Antibody variants against bacterial allophanate hydrolase

The target, allophanate hydrolase: MMSTNPAATRDAAPVQLPFIVSDVTALTANPDLIPWRRFREGVEIHQLYGSGDAGASAALLRYAPGASVPQHVHRGHEHIFVLTGSQSDERGHHRAGTLVVNTPGTRHSVSSAEGCIVLAIWEQPVVFI

The starting antibody Fv, numbered sequentially along each chain: VH: EVQLVESGGGLVQPGGSLRLSCAASGFTITNDDMNWVRQAPGKGLEWVGEIRSKMYSYTTHYAESVKGRFTISRDDSKNSLYLQMNSLKTEDTAVYYCARLYWKPLSPPSGVLIMDPWGQGTTVTVSS VL: DIVMTQTPLSLSVTPGQPASISCKSSQSLTFLSGRTFLNWVLQKPGQSPQRLIYEASNRASGVPDRFSGSGSGTDFTLKISRVEAEDVGVYYCMQDSKLTTFGQGTKLEIK

All structures and binding changes were computed predictions, not measurements.

Heavy Trp103→Asp was predicted to bind far worse than the start, which served as the initial working design. In CDR-H3, the tryptophan had rested against target Arg40 and Glu41. With aspartate, the antibody could not be placed reliably. An acid might seem a good partner for Arg40, but it probably could not replace the broad surface of the indole ring.

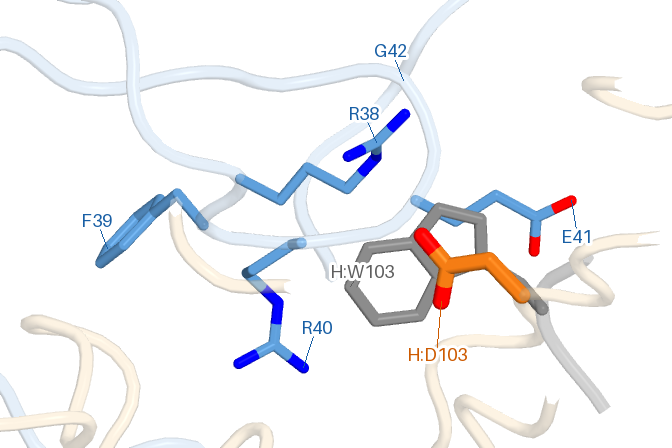
Heavy Trp103→Asp overlaid on the earlier pose near target Arg38 to Gly42, with the old side chain gray, the new one orange and the target blue. These views use one predicted model apiece and draw its polar contacts as dashes; some don't hold up in repeat predictions, and the text doesn't count them.

Heavy Trp103→Phe was predicted to be strongly deleterious and gave no dependable pose. Phenylalanine kept an aromatic ring, so the packing against target Arg40 and Glu41 seemed to need something more, perhaps tryptophan's size or its ring NH.

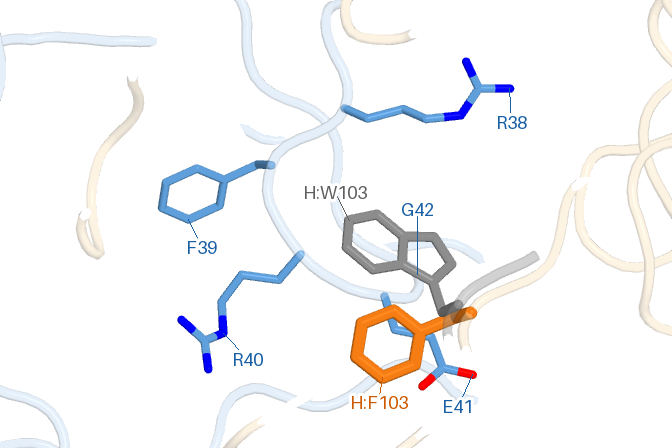
Heavy Trp103→Phe overlaid on the earlier pose near target Arg38 to Gly42.

For heavy Leu101→Trp, the prediction was much worse binding. This CDR-H3 leucine had lain against target Arg38, which also formed salt bridges with heavy Asp33 and Glu50. The variant's placement was uncertain, but a bulky ring may have crowded the space around that arginine.

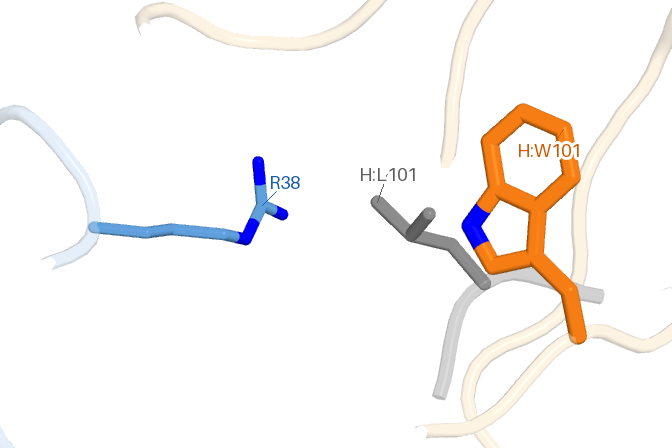
Heavy Leu101→Trp on the earlier pose, beside target Arg38.

Heavy Arg52→Trp, in CDR-H2, was predicted to bind far worse. The arginine had formed a salt bridge with target Glu44 while lying near the like charges of target Arg38 and Arg62. Tryptophan left no trustworthy pose, suggesting that the lost bridge or the added bulk outweighed any relief from repulsion.

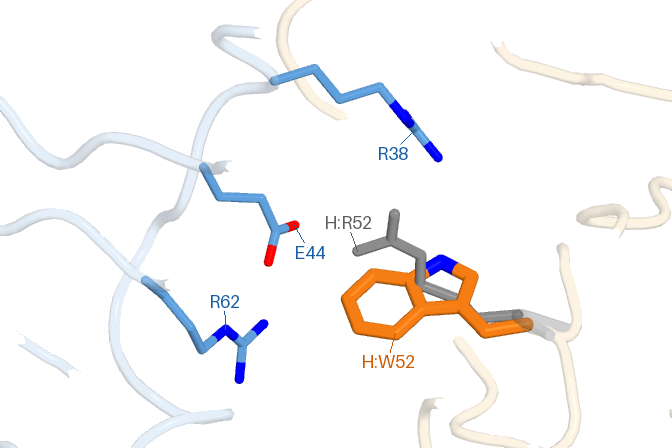
Heavy Arg52→Trp on the earlier pose, with target Arg38, Glu44 and Arg62.

The pair heavy Trp103→Gln/light Phe37→Gln was predicted to be highly deleterious. Flexible amides replaced two rings, the tryptophan against target Arg40 and Glu41 and the CDR-L1 phenylalanine against target Arg38. No reliable complex emerged, and this variant alone could not apportion the loss.

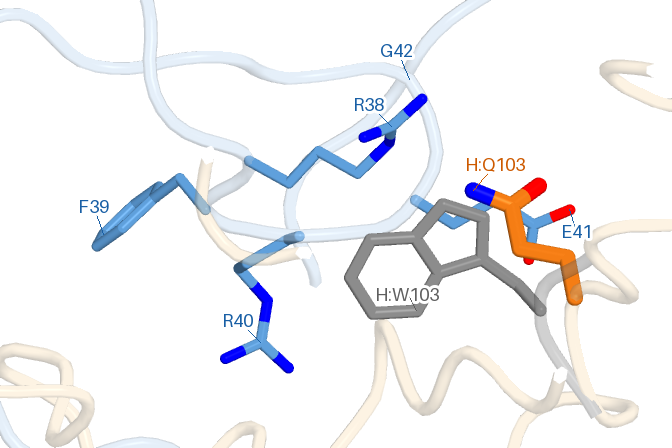
Heavy Trp103→Gln on the earlier pose, alongside target Arg38 to Gly42.

Light Asp96→Ser was predicted to bind better and became the working design. This CDR-L3 position hydrogen-bonded to target Arg38 through its backbone both before and after, while light Phe37 loosened its contact with that arginine. The acid was apparently dispensable, but these contacts did not explain the gain.

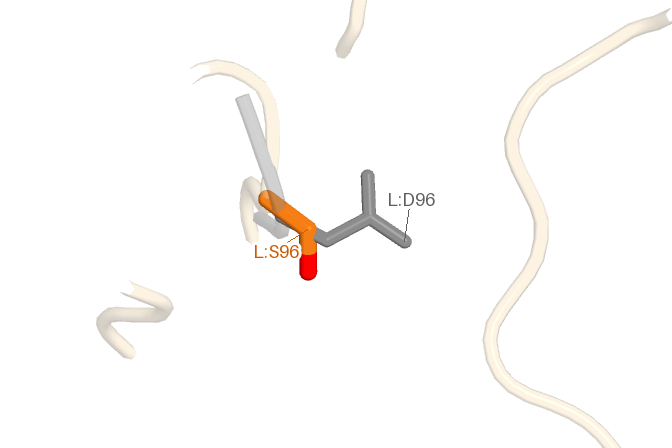
A close view of light Asp96→Ser.

With heavy Met55→Phe/heavy Trp103→His, predicted binding was worse. The CDR-H2 methionine had packed against target Ala64, whereas phenylalanine only grazed Ala64 and Pro65. In the working design, heavy Trp103 spanned target Arg38, Phe39, Arg40 and Glu41. Histidine covered only the last two, although it hydrogen-bonded to the Arg40 backbone. Light Arg35 gained a bond to the backbone of target Phe39, while light Phe31 lost its packing on that residue. Reduced packing plausibly caused the decline, but neither mutation was isolated.

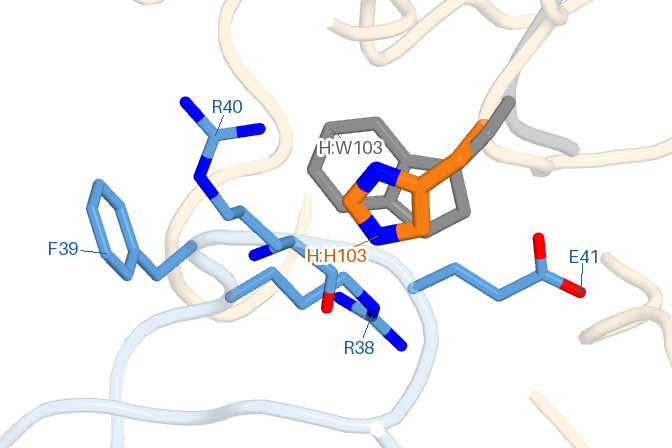
Heavy Trp103→His with target Arg38 to Glu41.

Heavy Pro109→Met/heavy Ser110→Tyr, both in CDR-H3, was predicted to be deleterious. Methionine kept the proline's contact with target Pro70 and added a backbone hydrogen bond to target Arg40. The serine had brushed Arg40, but tyrosine found no lasting partner. The contacts hardly accounted for the result, though losing proline's rigidity may have loosened the loop.

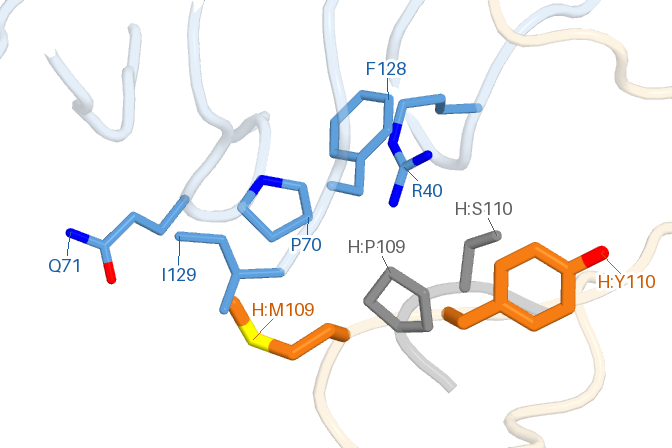
Heavy Pro109→Met/heavy Ser110→Tyr with target Arg40, Pro70, Phe128 and Ile129.

Heavy Met55→Asp/light Phe37→Arg was predicted to bind much worse, with no credible pose. Charges replaced a methionine resting on target Ala64 and a phenylalanine at the edge of target Arg38 and Phe39. Lost nonpolar contact or repulsion from Arg38 could each have contributed.

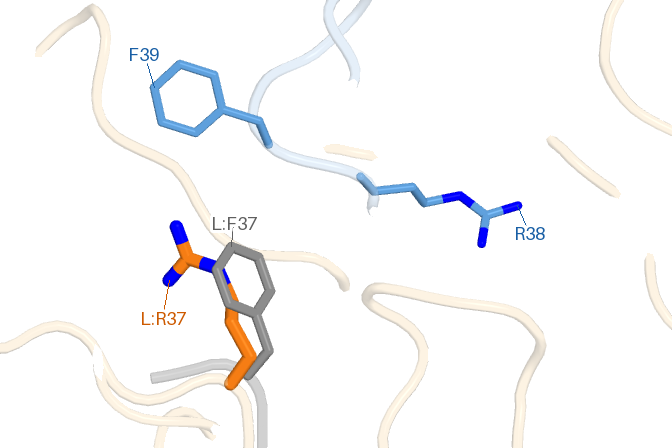
Light Phe37→Arg on the earlier pose, near target Arg38 and Phe39.

Heavy Trp103→Gln alone was predicted to be severely deleterious. The packing along target Arg38 to Glu41 gave way to an uncertain pose. Glutamine here was therefore enough for a large predicted loss even with light Phe37 intact, probably because it lacked the ring's flat surface.

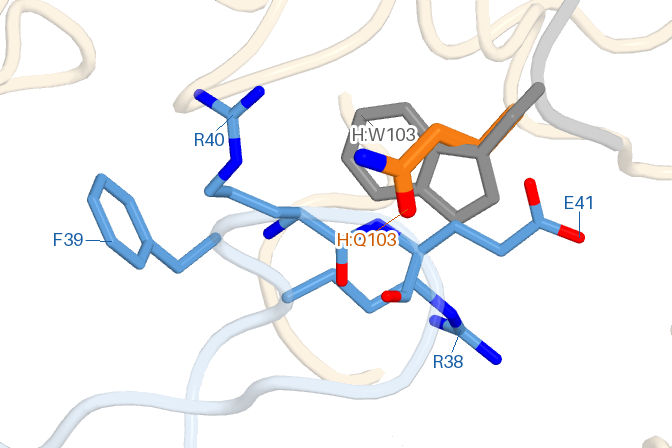
Heavy Trp103→Gln on the earlier pose, beside target Arg38 to Glu41.

Heavy Gly111→Glu was predicted to be beneficial and joined light Ser96 in the working design. The CDR-H3 glycine had made no stable contact. Glutamate packed against target Arg40, formed a salt bridge with it and hydrogen-bonded to the backbone of target Glu41. Those gains apparently outweighed both the nearby negative charge of Glu41 and a lost contact between light Ser33 and target Phe128.

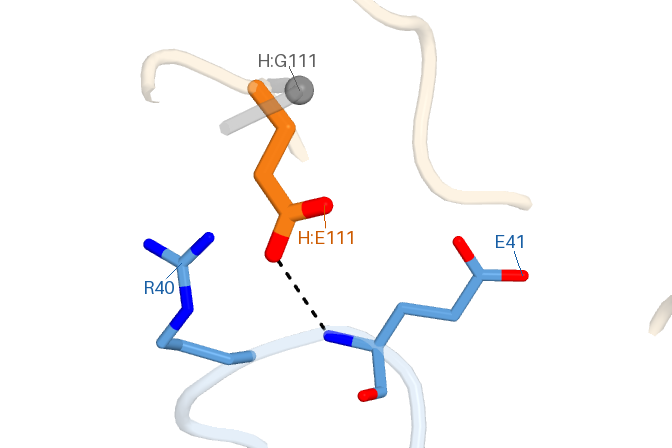
Heavy Gly111→Glu with target Arg40 and Glu41.

For heavy Trp103→Arg/light Phe37→Asp, binding was predicted to be far worse. The variant gave up the indole along target Arg38 to Glu41 and the phenyl ring skimming Arg38 and Phe39, and it could not be positioned with confidence. Any attraction between the new aspartate and target Arg38 seemed insufficient to compensate.

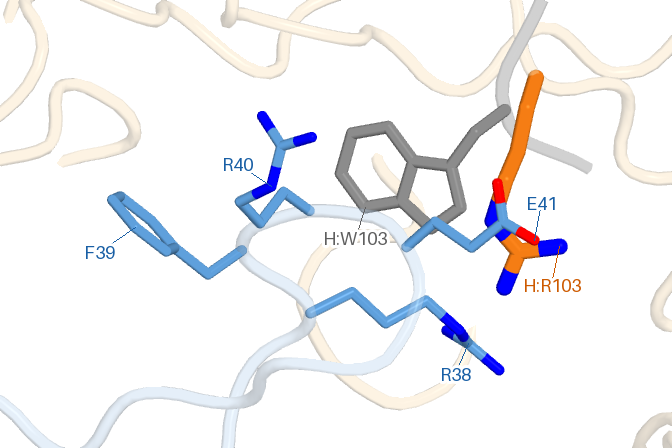
Heavy Trp103→Arg with target Arg38 to Glu41.

Heavy Trp103→Arg by itself was predicted to bind far worse. The pose shifted, and of the tryptophan's four packing partners the arginine retained only target Glu41. It also brought positive charge close to target Arg38, so repulsion probably compounded the loss of surface.

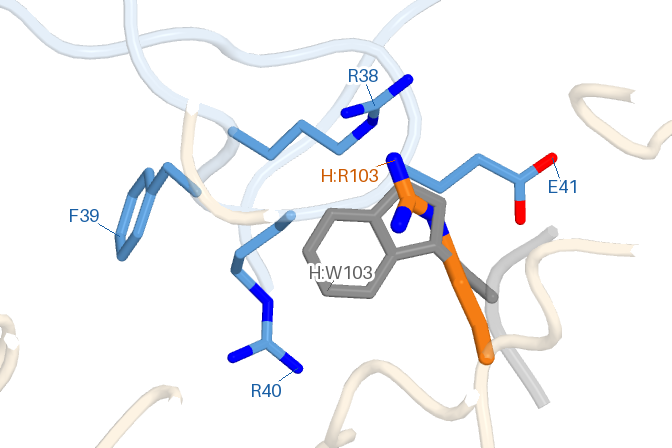
Heavy Trp103→Arg beside target Arg38, Phe39, Arg40 and Glu41.

Light Phe31→Leu/light Ser33→Phe, in CDR-L1, was predicted to bind better, and both mutations entered the working design. Leucine kept the contact with target Arg37 and traded target Ile45 for Gln47. The serine had shared a backbone-to-backbone hydrogen bond with target Gly52, whereas phenylalanine settled against target Trp122, Pro125 and Val126. Between them, light Leu32 gained packing against target Gln47 and Ser57 and a backbone hydrogen bond to Gln47. Heavy Tyr56 lost contact with target Gly42. Covering a hydrophobic patch with a ring was a plausible source of the gain, but the credit belonged to the pair.

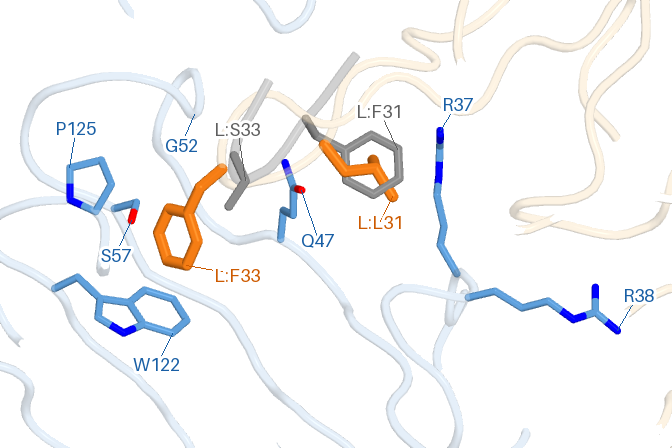
Light Phe31→Leu/light Ser33→Phe with target Arg37, Gln47, Gly52, Trp122 and Pro125.

Light Thr30→Val was predicted to be neutral and was not kept. Neither residue held a steady contact with the target, and their similar branched shapes probably suited CDR-L1 equally well.

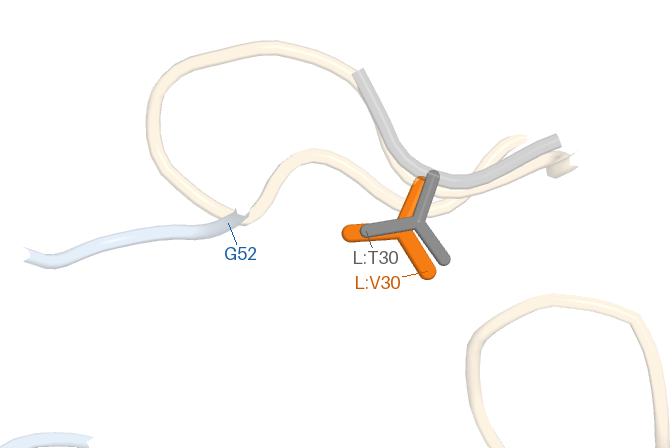
Light Thr30→Val with target Gly52.

Light Ser97→Ala left predicted binding about the same, so serine stayed. The hydrogen bond from this CDR-L3 position to target Arg38 joined the two backbones, which likely explained why the hydroxyl could go. Light Leu32 also picked up a contact with target Ser51, without evident benefit.

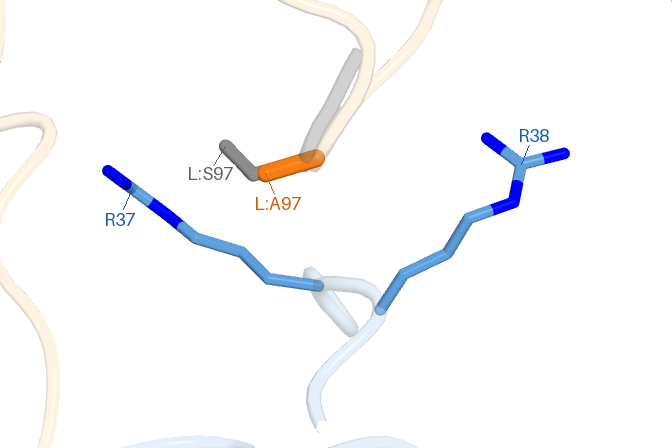
Light Ser97→Ala with target Arg37 and Arg38.

Heavy Pro109→Ile/light Leu29→Tyr was predicted to bind worse. Isoleucine preserved the proline's backbone hydrogen bond to target Arg40 and its packing against target Pro70, Phe128 and Ile129. Tyrosine, like leucine, scarcely reached target Arg37. Light Phe33 gained a backbone bond with target Gly52, while heavy Glu111 lost its packing against Arg40. That loss may have mattered, but the contacts offered no clear explanation.

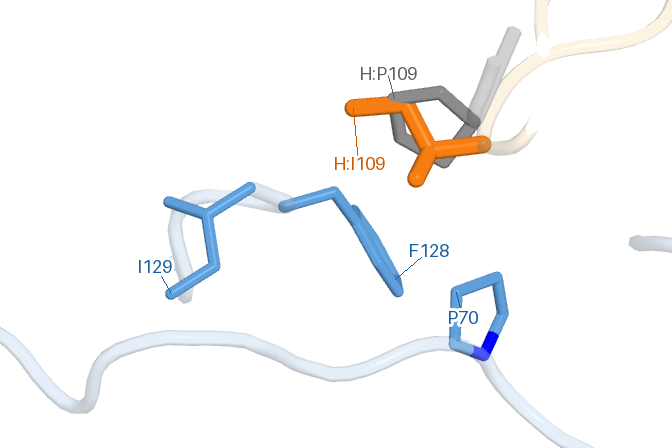
Heavy Pro109→Ile with target Pro70, Phe128 and Ile129.

The best design overall carried heavy Gly111→Glu/light Phe31→Leu/light Ser33→Phe/light Asp96→Ser. It was predicted to bind far better than the start, with a confidently modelled interface.

Its sequence: VH: EVQLVESGGGLVQPGGSLRLSCAASGFTITNDDMNWVRQAPGKGLEWVGEIRSKMYSYTTHYAESVKGRFTISRDDSKNSLYLQMNSLKTEDTAVYYCARLYWKPLSPPSEVLIMDPWGQGTTVTVSS VL: DIVMTQTPLSLSVTPGQPASISCKSSQSLTLLFGRTFLNWVLQKPGQSPQRLIYEASNRASGVPDRFSGSGSGTDFTLKISRVEAEDVGVYYCMQSSKLTTFGQGTKLEIK

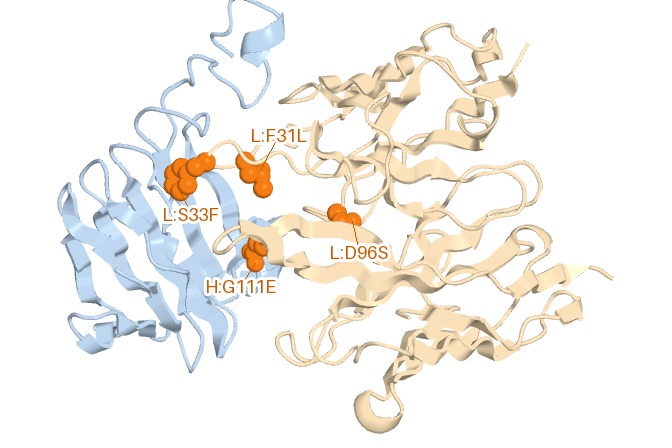
The whole final complex, with the target pale blue, the antibody pale orange and side chains differing from the start as orange spheres.

The predictions favored a binder built around the target strand from Arg37 to Arg40 and the adjoining Glu41. Target Arg38 was held by two acids, heavy Asp33 and Glu50, and two leucines, heavy Leu101 and Leu113. It also bonded to the backbone of light positions 96 and 97, where serine was preferred to aspartate at the first and either serine or alanine served at the second. Heavy position 103 called for tryptophan along this stretch, and heavy position 111 favored glutamate opposite target Arg40. Heavy Arg52 supplied the countercharge to target Glu44. In CDR-L1, the favored combination was hydrophobic, with light Leu31, Leu32 and Phe33 together reaching target Arg37, Gln47 and the patch around Trp122.

The predictions argued against every tested replacement of heavy Trp103, and against tryptophan at heavy positions 52 and 101. They also supported keeping heavy Met55, heavy Pro109 and light Phe37, though less firmly, since those residues were changed only alongside other mutations.